Biochemist: The target is the Fe-S cluster assembly protein HesB from Actinomycetes: MLQLTENATTIVRSISEQSQGAGLRLASNAEPDGALSAALVPTAEAEDQVIEQEGARVFLDQGAAAELDDKILDAGMDASGNVQFGISQQG

The starting design is an antibody Fv, numbered sequentially along each chain: VH: QVQLVQSGAEVKKPGASVKVSCKAFGYSFNLGATHWVRQAPGQGLEWVGWILPLNGITRYAQKFQGRVTMTRDTSISTAYMELSRLRSDDTAVYYCARPPSEFPPEGASWGQGTMVTVSS VL: DIQMTQSPSSVSASVGDRVTIACQASQYVEGEYNWYQQRPGKAPQLLIYKYDILESGVPSRFSGSGSGTDFTLTINSLQPEDFATYYCQQVDLNRATFGGGTKLEIK

Predicted starting complex, target first:
Amino acid sequence: MLQLTENATTIVRSISEQSQGAGLRLASNAEPDGALSAALVPTAEAEDQVIEQEGARVFLDQGAAAELDDKILDAGMDASGNVQFGISQQG
Amino acid sequence: QVQLVQSGAEVKKPGASVKVSCKAFGYSFNLGATHWVRQAPGQGLEWVGWILPLNGITRYAQKFQGRVTMTRDTSISTAYMELSRLRSDDTAVYYCARPPSEFPPEGASWGQGTMVTVSS
Amino acid sequence: DIQMTQSPSSVSASVGDRVTIACQASQYVEGEYNWYQQRPGKAPQLLIYKYDILESGVPSRFSGSGSGTDFTLTINSLQPEDFATYYCQQVDLNRATFGGGTKLEIK
């Protein structure tokens, strides 16, 4: 299943603390050709896989859950001070 | 897409301080820096600084070092800029702004601006 | 610190014209190099970021080009709503710097 780095956990937890149920949603079946999308949402959708790690909530639709099963979610800061999420391969 | 709403206009005397607020609506407040930019009447844009709400790290333009303090309250998604020892040439509209994000996607946002007038 | 030299400071043009605005940074610092539009009485709006990427909703008649310290904004087939002031910007984790602005006026 998708793993979160310490950085990604910290950032997603800050979103999840804003309201009960909130988190980062990753989806692939909402995009043409199965591309991965991301959004901050107040709650999971009915059939989402829910990953909860140290208060961080990540929601995956069925396509994303399959695609990201062997991946790592990371986060960093770009030159403009924005947080950017990235996906990498588990070792 | 994130709406930024600023506090109302302020009139101050030289030597006073002003604190402007910027409330973000949505869930992305912690994910990006809040920049502060000012514009004196008839003049160009001048960057004041930024704060990253997640951890409170700030950066200030050299011109404002020692006079500006930026803070935030993450529980109400609000950033603040306080400018002290005001002078008449601090009269300006003060904007908060957030840069665009690519993942998750979010367009750039600017607050409506807060007029600060410094006069004796 | 970085100084942003923007030229021209003003330009008078007609609807349908092509206008190019130039910006030069005093030194290259790794970061973003952007363009903003400000209509009278309004907050600035991002047009272009990272030299040449259009912000969502920006018409395709706007384009950016350049690299390093020299970059430009081009407006092809000027429209009435394009009469505004334009600013270039360099931003990184330590600072942001705007150019002096270019006022685009109808001829």
């Amino acid at each position: 299943m998708l793993q979160l780095t310490e950085n990604a956990t910290t950032i997603v937890r800050s979103i999840s603390e804003q309201s009960q149920g909130a988190g980062l949603r990753l989806a692939s079946n909402a995009e043409p050709d199965g591309a991965l999308s991301a959004a901050l949402v107040p709650t999971a959708e009915a059939e989402d896989q829910v990953i909860e790690q140290e208060g961080a909530r990540v929601f995956l639709d069925q396509g994303a859950a399959a695609e990201l099963d062997d991946k790592i979610l990371d986060a960093g800061m770009d030159a403009s001070g924005n947080v950017q999420f990235g996906i990498s391969q588990q070792g | 897409q994130v709406q930024l709403v600023q506090s109302g206009a302020e009139v101050k005397k030289p030597g006073a301080s002003v604190k402007v607020s910027c409330k973000a609506f949505g869930y992305s407040f912690n994910l990006g820096a809040t920049h502060w930019v000012r514009q004196a009447p008839g003049q160009g844009l001048e960057w004041v600084g930024w704060i990253l709400p997640l951890n409170g790290i700030t950066r200030y333009a050299q011109k404002f070092q020692g006079r500006v303090t930026m803070t935030r309250d993450t529980s109400i998604s609000t950033a603040y800029m306080e400018l002290s020892r005001l002078r008449s040439d601090d009269t300006a509209v003060y904007y908060c702004a957030r840069p665009p994000s690519e993942f998750p996607p979010e367009g750039a946002s600017w607050g409506q601006g807060t007029m600060v007038t410094v006069s004796s | 610190d970085i100084q942003m030299t923007q030229s021209p400071s003003s330009v008078s043009a007609s609807v349908g014209d092509r206008v190019t605005i130039a910006c030069q940074a005093s030194q290259y610092v790794e970061g973003e190099y952007n363009w903003y539009q400000q209509r009278p009485g309004k907050a600035p709006q991002l047009l272009i970021y990272k030299y040449d990427i259009l912000e969502s909703g920006v018409p395709s008649r706007f384009s950016g080009s350049g690299s390093g310290t020299d970059f430009t904004l081009t407006i092809n087939s000027l429209q009435p709503e394009d009469f505004a002031t334009y600013y270039c910007q360099q931003v990184d984790l330590n600072r942001a710097t705007f150019g002096g602005g270019t006022k685009l006026e109808i001829k």

How does it sit on HesB?

Structural biologist: All the structures and binding outcomes here are computed, not measured. Heavy-chain Leu31 lies against target Ile15, Leu40, Val83 and Phe85, while heavy-chain Phe103 and Pro104 cover the patch around target Ala38 and Phe85. The backbones of Leu31 and Phe103 hydrogen-bond to those of target Val83 and Phe85, respectively. Heavy-chain Asn30 and Leu54 reach the target helix bearing Ile11 and Ser14, and both antibody chains meet the target loop at Ala79 and Ser80.

Biochemist: Taking that as the baseline, what does heavy-chain P99L do?

Structural biologist: Predicted binding is about the same. Leucine rests against target Ser80 as the CDR-H3 proline does, and a new contact between heavy-chain Ser101 and target Asn82 brings no evident benefit. Pro99 stays.

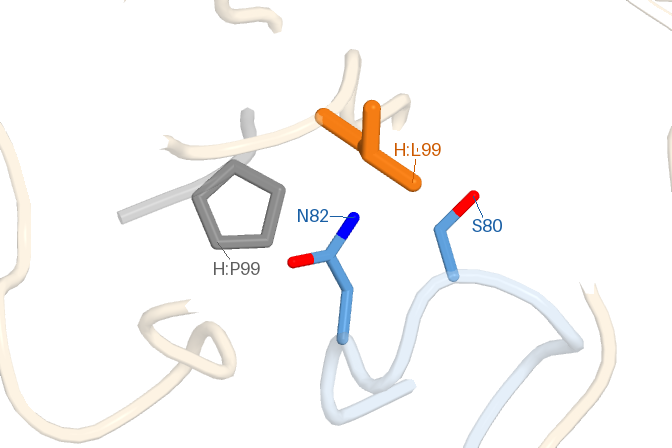
Heavy-chain P99L, with the old side chain in gray, the new one in orange, and target Ser80 and Asn82 in blue. Throughout, dashed lines are the polar contacts of just the one model drawn; only those that persist from model to model count as bonds in the text.

Biochemist: And heavy-chain P99E?

Structural biologist: That is predicted to weaken binding. The variant cannot be placed reliably, so its contacts are unknown. Since leucine is tolerated, the cost may come from partly burying a charge near target Ser80.

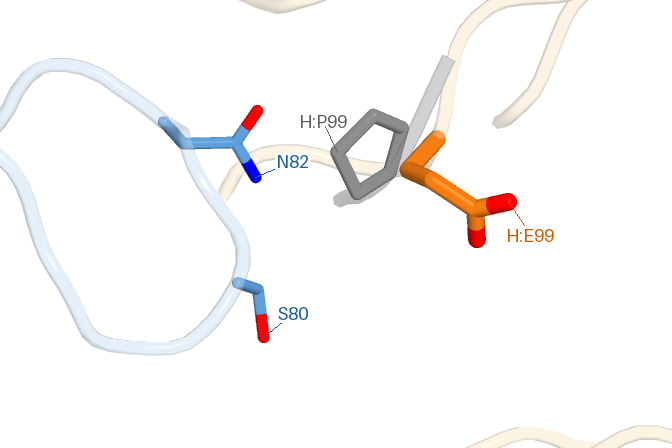
Heavy-chain P99E with target Ser80 and Asn82.

Biochemist: What about heavy-chain G32F, in CDR-H1?

Structural biologist: Predicted binding is stronger. Glycine only grazes target Gly81 and Asn82, whereas phenylalanine lies against Asn82. Heavy-chain His35 and light-chain Val91 also settle against target Ser80, and heavy-chain Trp50 against Gly81, although heavy-chain Tyr27 leaves target Ala22, Leu40 and Pro42. A closer fit around the target loop seems to outweigh that loss. This variant becomes the baseline.

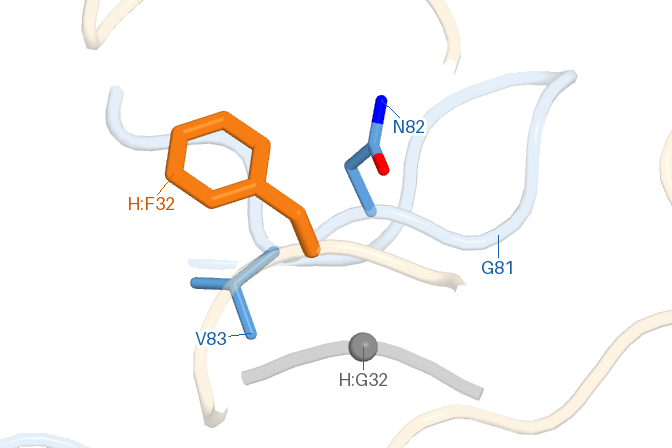
Heavy-chain G32F beside target Gly81, Asn82 and Val83.

Biochemist: How does heavy-chain N30A compare?

Structural biologist: It is predicted to strengthen binding. In the current baseline, Asn30 hydrogen-bonds to target Gln18, while alanine merely brushes Gln18 and Leu40. Heavy-chain Leu31 trades target Ile15 for Phe85, and heavy-chain Leu54 picks up Ile15. An exposed hydrogen bond competes with water, so it may be worth less than this hydrophobic rearrangement. Ala30 is carried forward with Phe32.

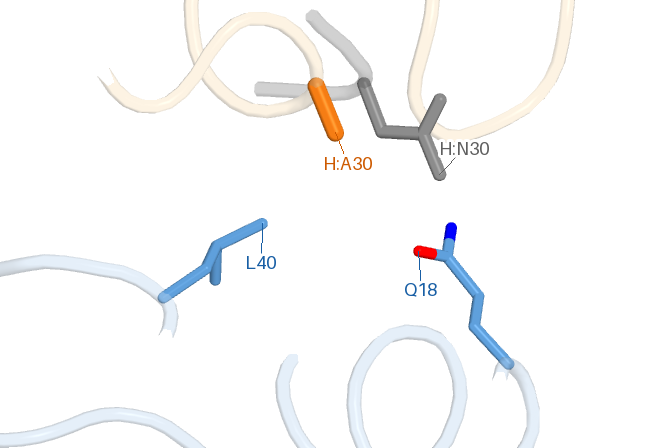
Heavy-chain N30A near target Gln18 and Leu40.

Biochemist: What happens with light-chain V91W?

Structural biologist: Predicted binding is weaker. Either side chain at this CDR-L3 position touches target Ser80, and heavy-chain Trp50 even gains target Met77. The contacts don't explain the decline, though a bulky indole may be awkward beside the loop.

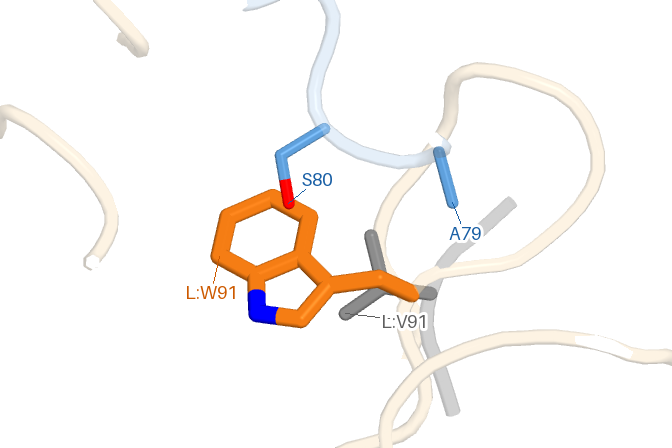
Light-chain V91W with target Ala79 and Ser80.

Biochemist: And heavy-chain S28K?

Structural biologist: It is predicted to weaken binding sharply. Ser28, in CDR-H1, nestles against target Leu40 and hydrogen-bonds to its backbone, but lysine finds no lasting partner. Heavy-chain Phe103 also loses target Ser37, and heavy-chain Pro104 loses Ala38. The short hydroxyl probably secures this target strand in a way a long, flexible side chain cannot.

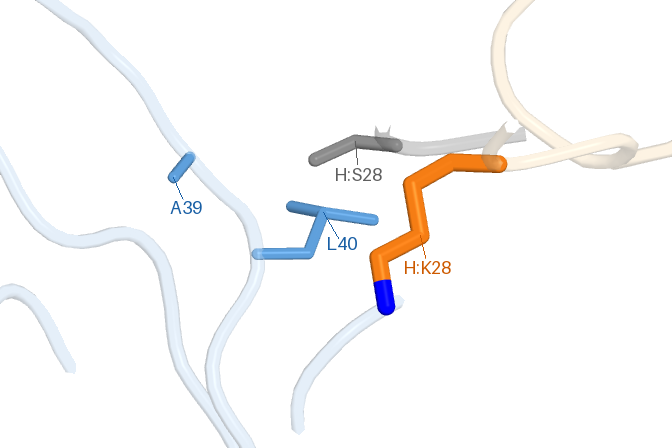
Heavy-chain S28K beside target Ala39 and Leu40.

Biochemist: What does heavy-chain L31W give?

Structural biologist: Much weaker predicted binding. Tryptophan keeps leucine's contacts with target Leu40, Val83 and Phe85, including the backbone bond, and adds Ile15 and Leu24. However, heavy-chain Ser28 loses its hydrogen bond to Leu40, and heavy-chain Phe103 loses target Ser37. The large ring may reach more of the pocket at the expense of its neighbours' fit.

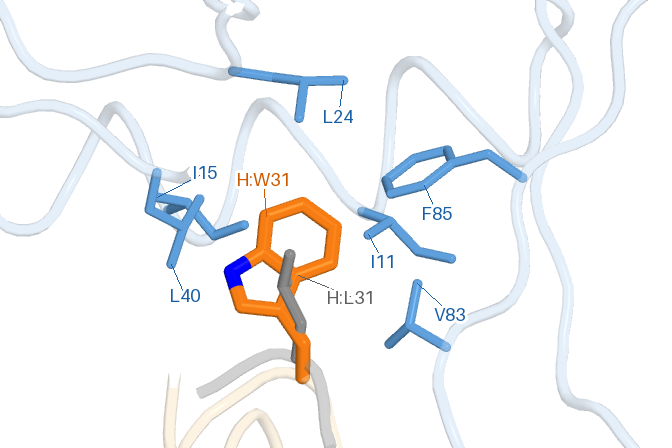
Heavy-chain L31W among target Ile11, Ile15, Leu24, Leu40, Val83 and Phe85.

Biochemist: How about heavy-chain L54Q, in CDR-H2?

Structural biologist: This substitution is predicted to strengthen binding. Leucine touches target Ile15, whereas glutamine lies along Ile11 and hydrogen-bonds to Ser14. Its methylenes and amide tip plausibly suit a helix face with both nonpolar and polar groups. Heavy-chain Trp50 also gains target Met77, while heavy-chain Phe32 loses target Asn82. Gln54 joins the baseline.

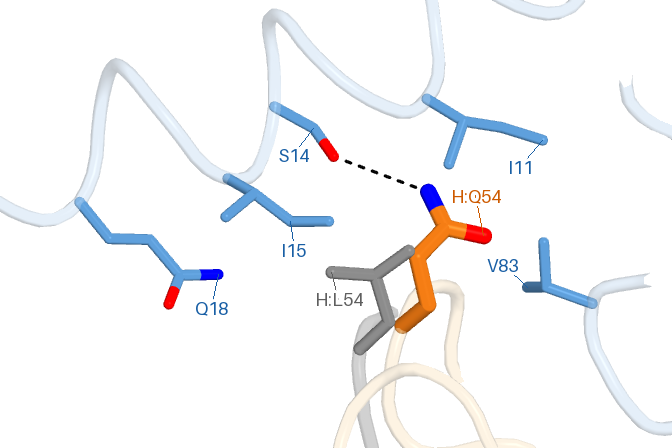
Heavy-chain L54Q with target Ile11, Ser14, Ile15, Gln18 and Val83.

Biochemist: And heavy-chain L31F on that baseline?

Structural biologist: Predicted binding is far weaker. Like tryptophan, phenylalanine adds target Ile15 and Leu24 to leucine's contacts. Yet heavy-chain Ser28 no longer sits snugly against target Leu40, and heavy-chain Phe103 again loses target Ser37. An aromatic ring here seems to unsettle the surrounding interface.

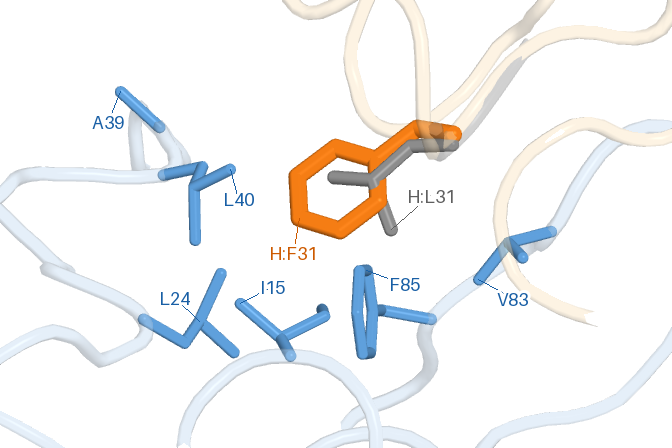
Heavy-chain L31F among target Ile15, Leu24, Ala39, Leu40, Val83 and Phe85.

Biochemist: What does light-chain L93I do?

Structural biologist: It leaves predicted binding essentially unchanged. Isoleucine retains the CDR-L3 leucine's contact with target Met77 and its backbone bond to Ala79. Only the packing against Ala79 goes, apparently at little cost. The baseline keeps leucine.

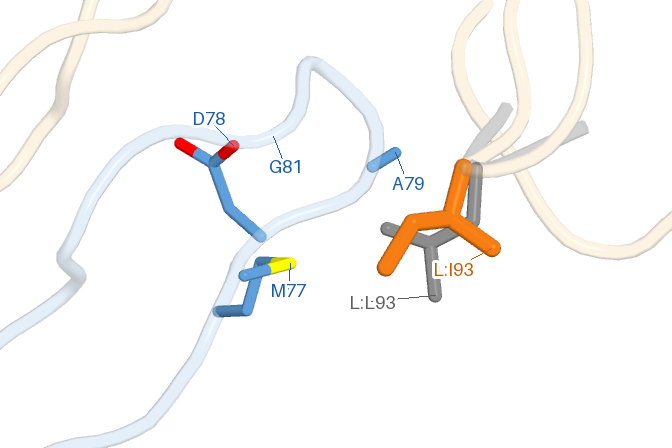
Light-chain L93I beside target Met77, Asp78, Ala79 and Gly81.

Biochemist: And light-chain V91S?

Structural biologist: Predicted binding holds about level. Valine leans on target Ser80, while serine only skims it and Ala79. Light-chain Glu32 gains a hydrogen bond to Ser80 as light-chain Leu93 loosens against Ala79, so the changes may cancel. Valine stays.

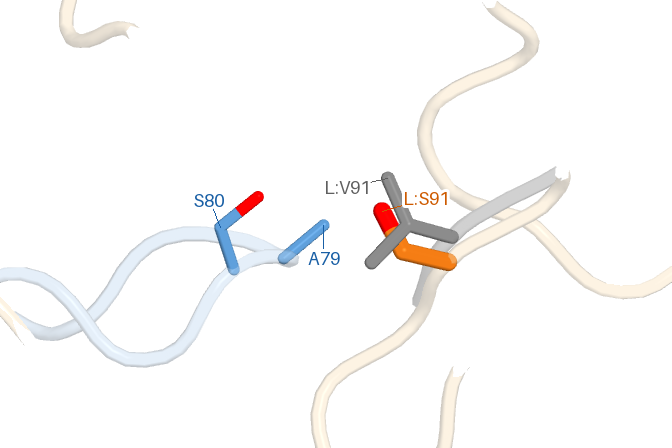
Light-chain V91S near target Ala79 and Ser80.

Biochemist: How does heavy-chain L31I fare?

Structural biologist: It is predicted to weaken binding greatly. Isoleucine keeps target Leu40 and Val83 but exchanges Phe85 for Ile15. Heavy-chain Phe32 regains target Asn82, while heavy-chain Phe103 loses target Ser37, as with both aromatic variants. Isoleucine matches leucine in size but branches nearer the backbone, so the pocket appears to select for shape as well as hydrophobicity.

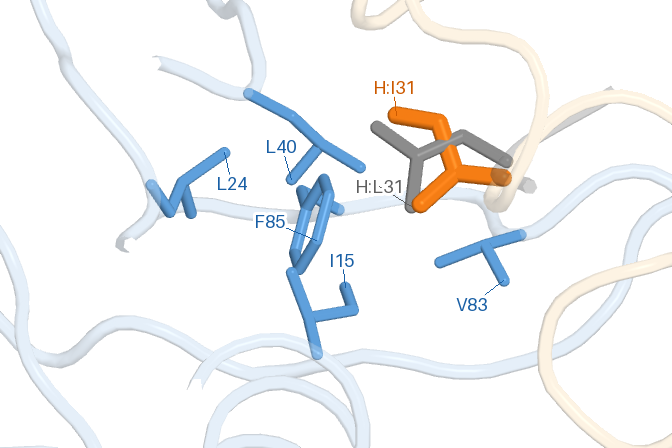
Heavy-chain L31I among target Ile15, Leu24, Leu40, Val83 and Phe85.

Biochemist: What about light-chain L93K?

Structural biologist: There is no clear change in predicted binding. Lysine gives up leucine's hold on target Met77 and Ala79. In possible compensation, light-chain Asn94 hydrogen-bonds to the backbone of target Asp78 and Ala79, and light-chain Val91 reaches Ala79. The substitution is not kept.

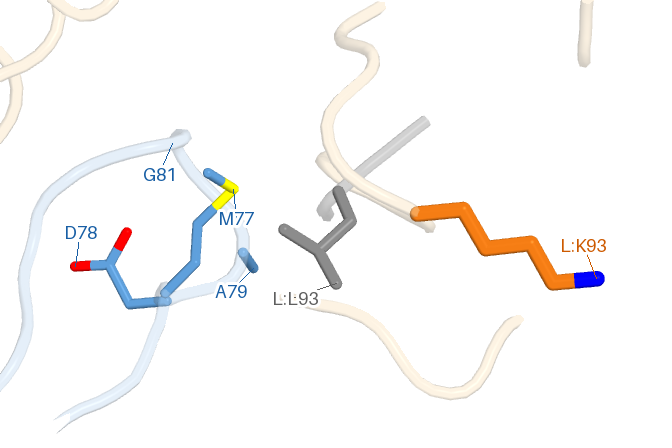
Light-chain L93K with target Met77, Asp78, Ala79 and Gly81.

Biochemist: And heavy-chain A33S, in CDR-H1?

Structural biologist: Predicted binding is weaker. Serine preserves alanine's contact with target Gly81 and its backbone bond to Asn82, and adds hydrogen bonds to Asn82 and the Ser80 backbone. Contacts alone don't account for the result. Perhaps stripping water from the hydroxyl in a tight space costs more than those bonds return.

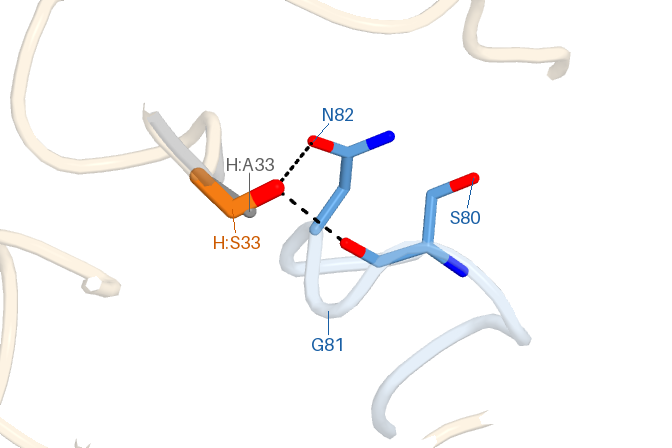
Heavy-chain A33S beside target Ser80, Gly81 and Asn82.

Biochemist: What does light-chain G31L give?

Structural biologist: Much the same predicted binding. This CDR-L1 glycine is only just within reach of target Ala79, and leucine makes no persistent contact. Light-chain Val91 gains Ala79 without apparent benefit, so glycine remains.

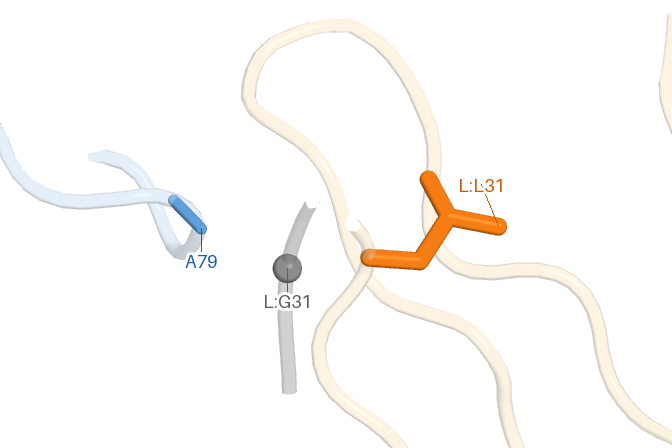
Light-chain G31L near target Ala79.

Biochemist: How about heavy-chain L52W?

Structural biologist: Predicted binding is much weaker. Leu52, in CDR-H2, rests against target Val83. The variant has no dependable modelled arrangement, so I can only infer that tryptophan is too large for that space.

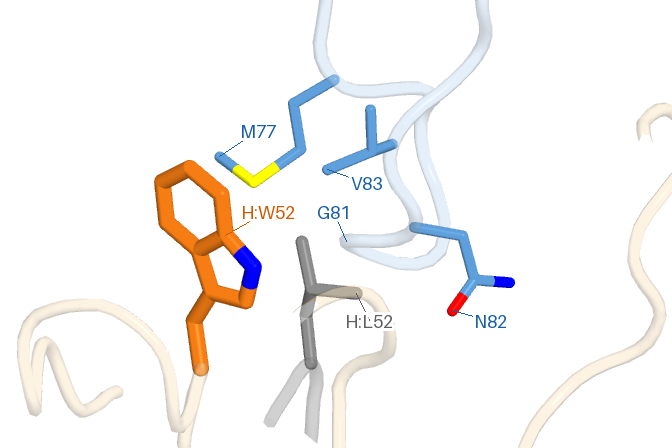
Heavy-chain L52W with target Met77, Gly81, Asn82 and Val83.

Biochemist: And light-chain G31P?

Structural biologist: Predicted binding hardly moves. Glycine's faint touch on target Ala79 gives way to no stable contact, and light-chain Val91 again picks up Ala79. Tolerance of both leucine and rigid proline suggests a peripheral position. The baseline is unchanged.

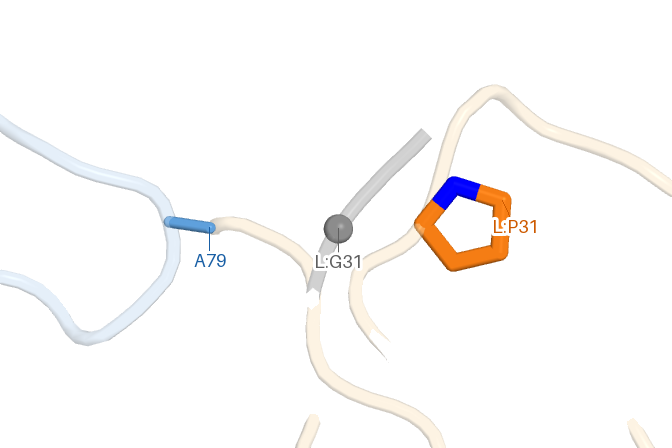
Light-chain G31P near target Ala79.

Biochemist: What happens with heavy-chain A33P?

Structural biologist: It is predicted to weaken binding severely. Alanine sits against target Gly81 and bonds through its backbone to Asn82, but the variant's placement is uncertain. Proline lacks an amide hydrogen and restricts the backbone, either of which could spoil that close approach.

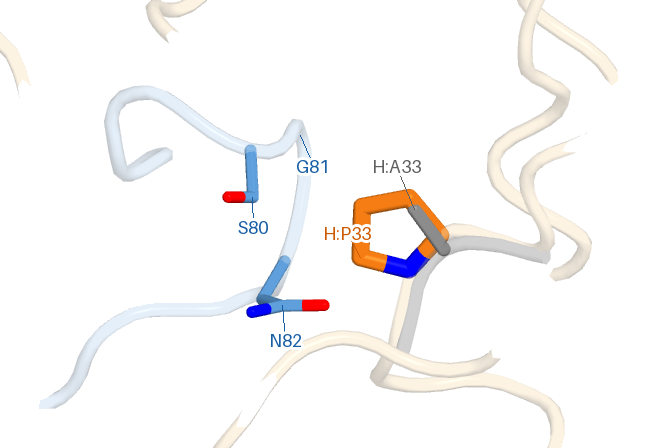
Heavy-chain A33P, laid onto the earlier design's pose, with target Ser80, Gly81 and Asn82.

Biochemist: Which design ranks highest overall?

Structural biologist: The one carrying heavy-chain G32F, N30A and L54Q. Its predicted binding is far stronger than the starting design's, and its interface is modelled with confidence: VH: QVQLVQSGAEVKKPGASVKVSCKAFGYSFALFATHWVRQAPGQGLEWVGWILPQNGITRYAQKFQGRVTMTRDTSISTAYMELSRLRSDDTAVYYCARPPSEFPPEGASWGQGTMVTVSS VL: DIQMTQSPSSVSASVGDRVTIACQASQYVEGEYNWYQQRPGKAPQLLIYKYDILESGVPSRFSGSGSGTDFTLTINSLQPEDFATYYCQQVDLNRATFGGGTKLEIK

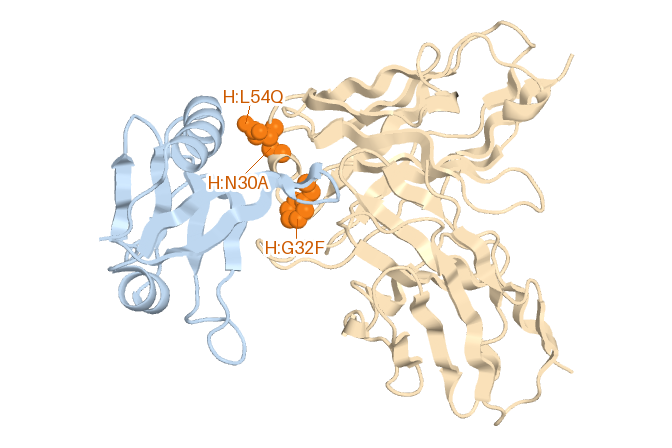
The whole final complex, with the target in pale blue, the binder in pale orange, and side chains that differ from the start as orange spheres.

Biochemist: So what does this target want from a binder?

Structural biologist: The predictions favor a closely fitted heavy-chain core. That means leucine at 31 against target Leu40, Val83 and Phe85, serine at 28 for the target's Leu40 backbone, alanine at 33 over target Gly81, and leucine at 52 against target Val83. Heavy-chain Phe103 and Pro104 cover the adjoining hydrophobic surface, though no variant tests them.

Around that core, they favor heavy-chain phenylalanine over glycine at 32, a small alanine at 30, and glutamine at 54 for the helix's mixed surface. Light-chain positions 31 and 93 tolerate the substitutions tried, and light-chain 91 accepts valine or serine.

They disfavor aromatic or beta-branched replacements for heavy-chain Leu31, tryptophan at heavy-chain 52 or light-chain 91, lysine at heavy-chain 28, glutamate at heavy-chain 99, and serine or proline at heavy-chain 33. On this surface, preserving the fit of the core appears to matter more than adding contacts.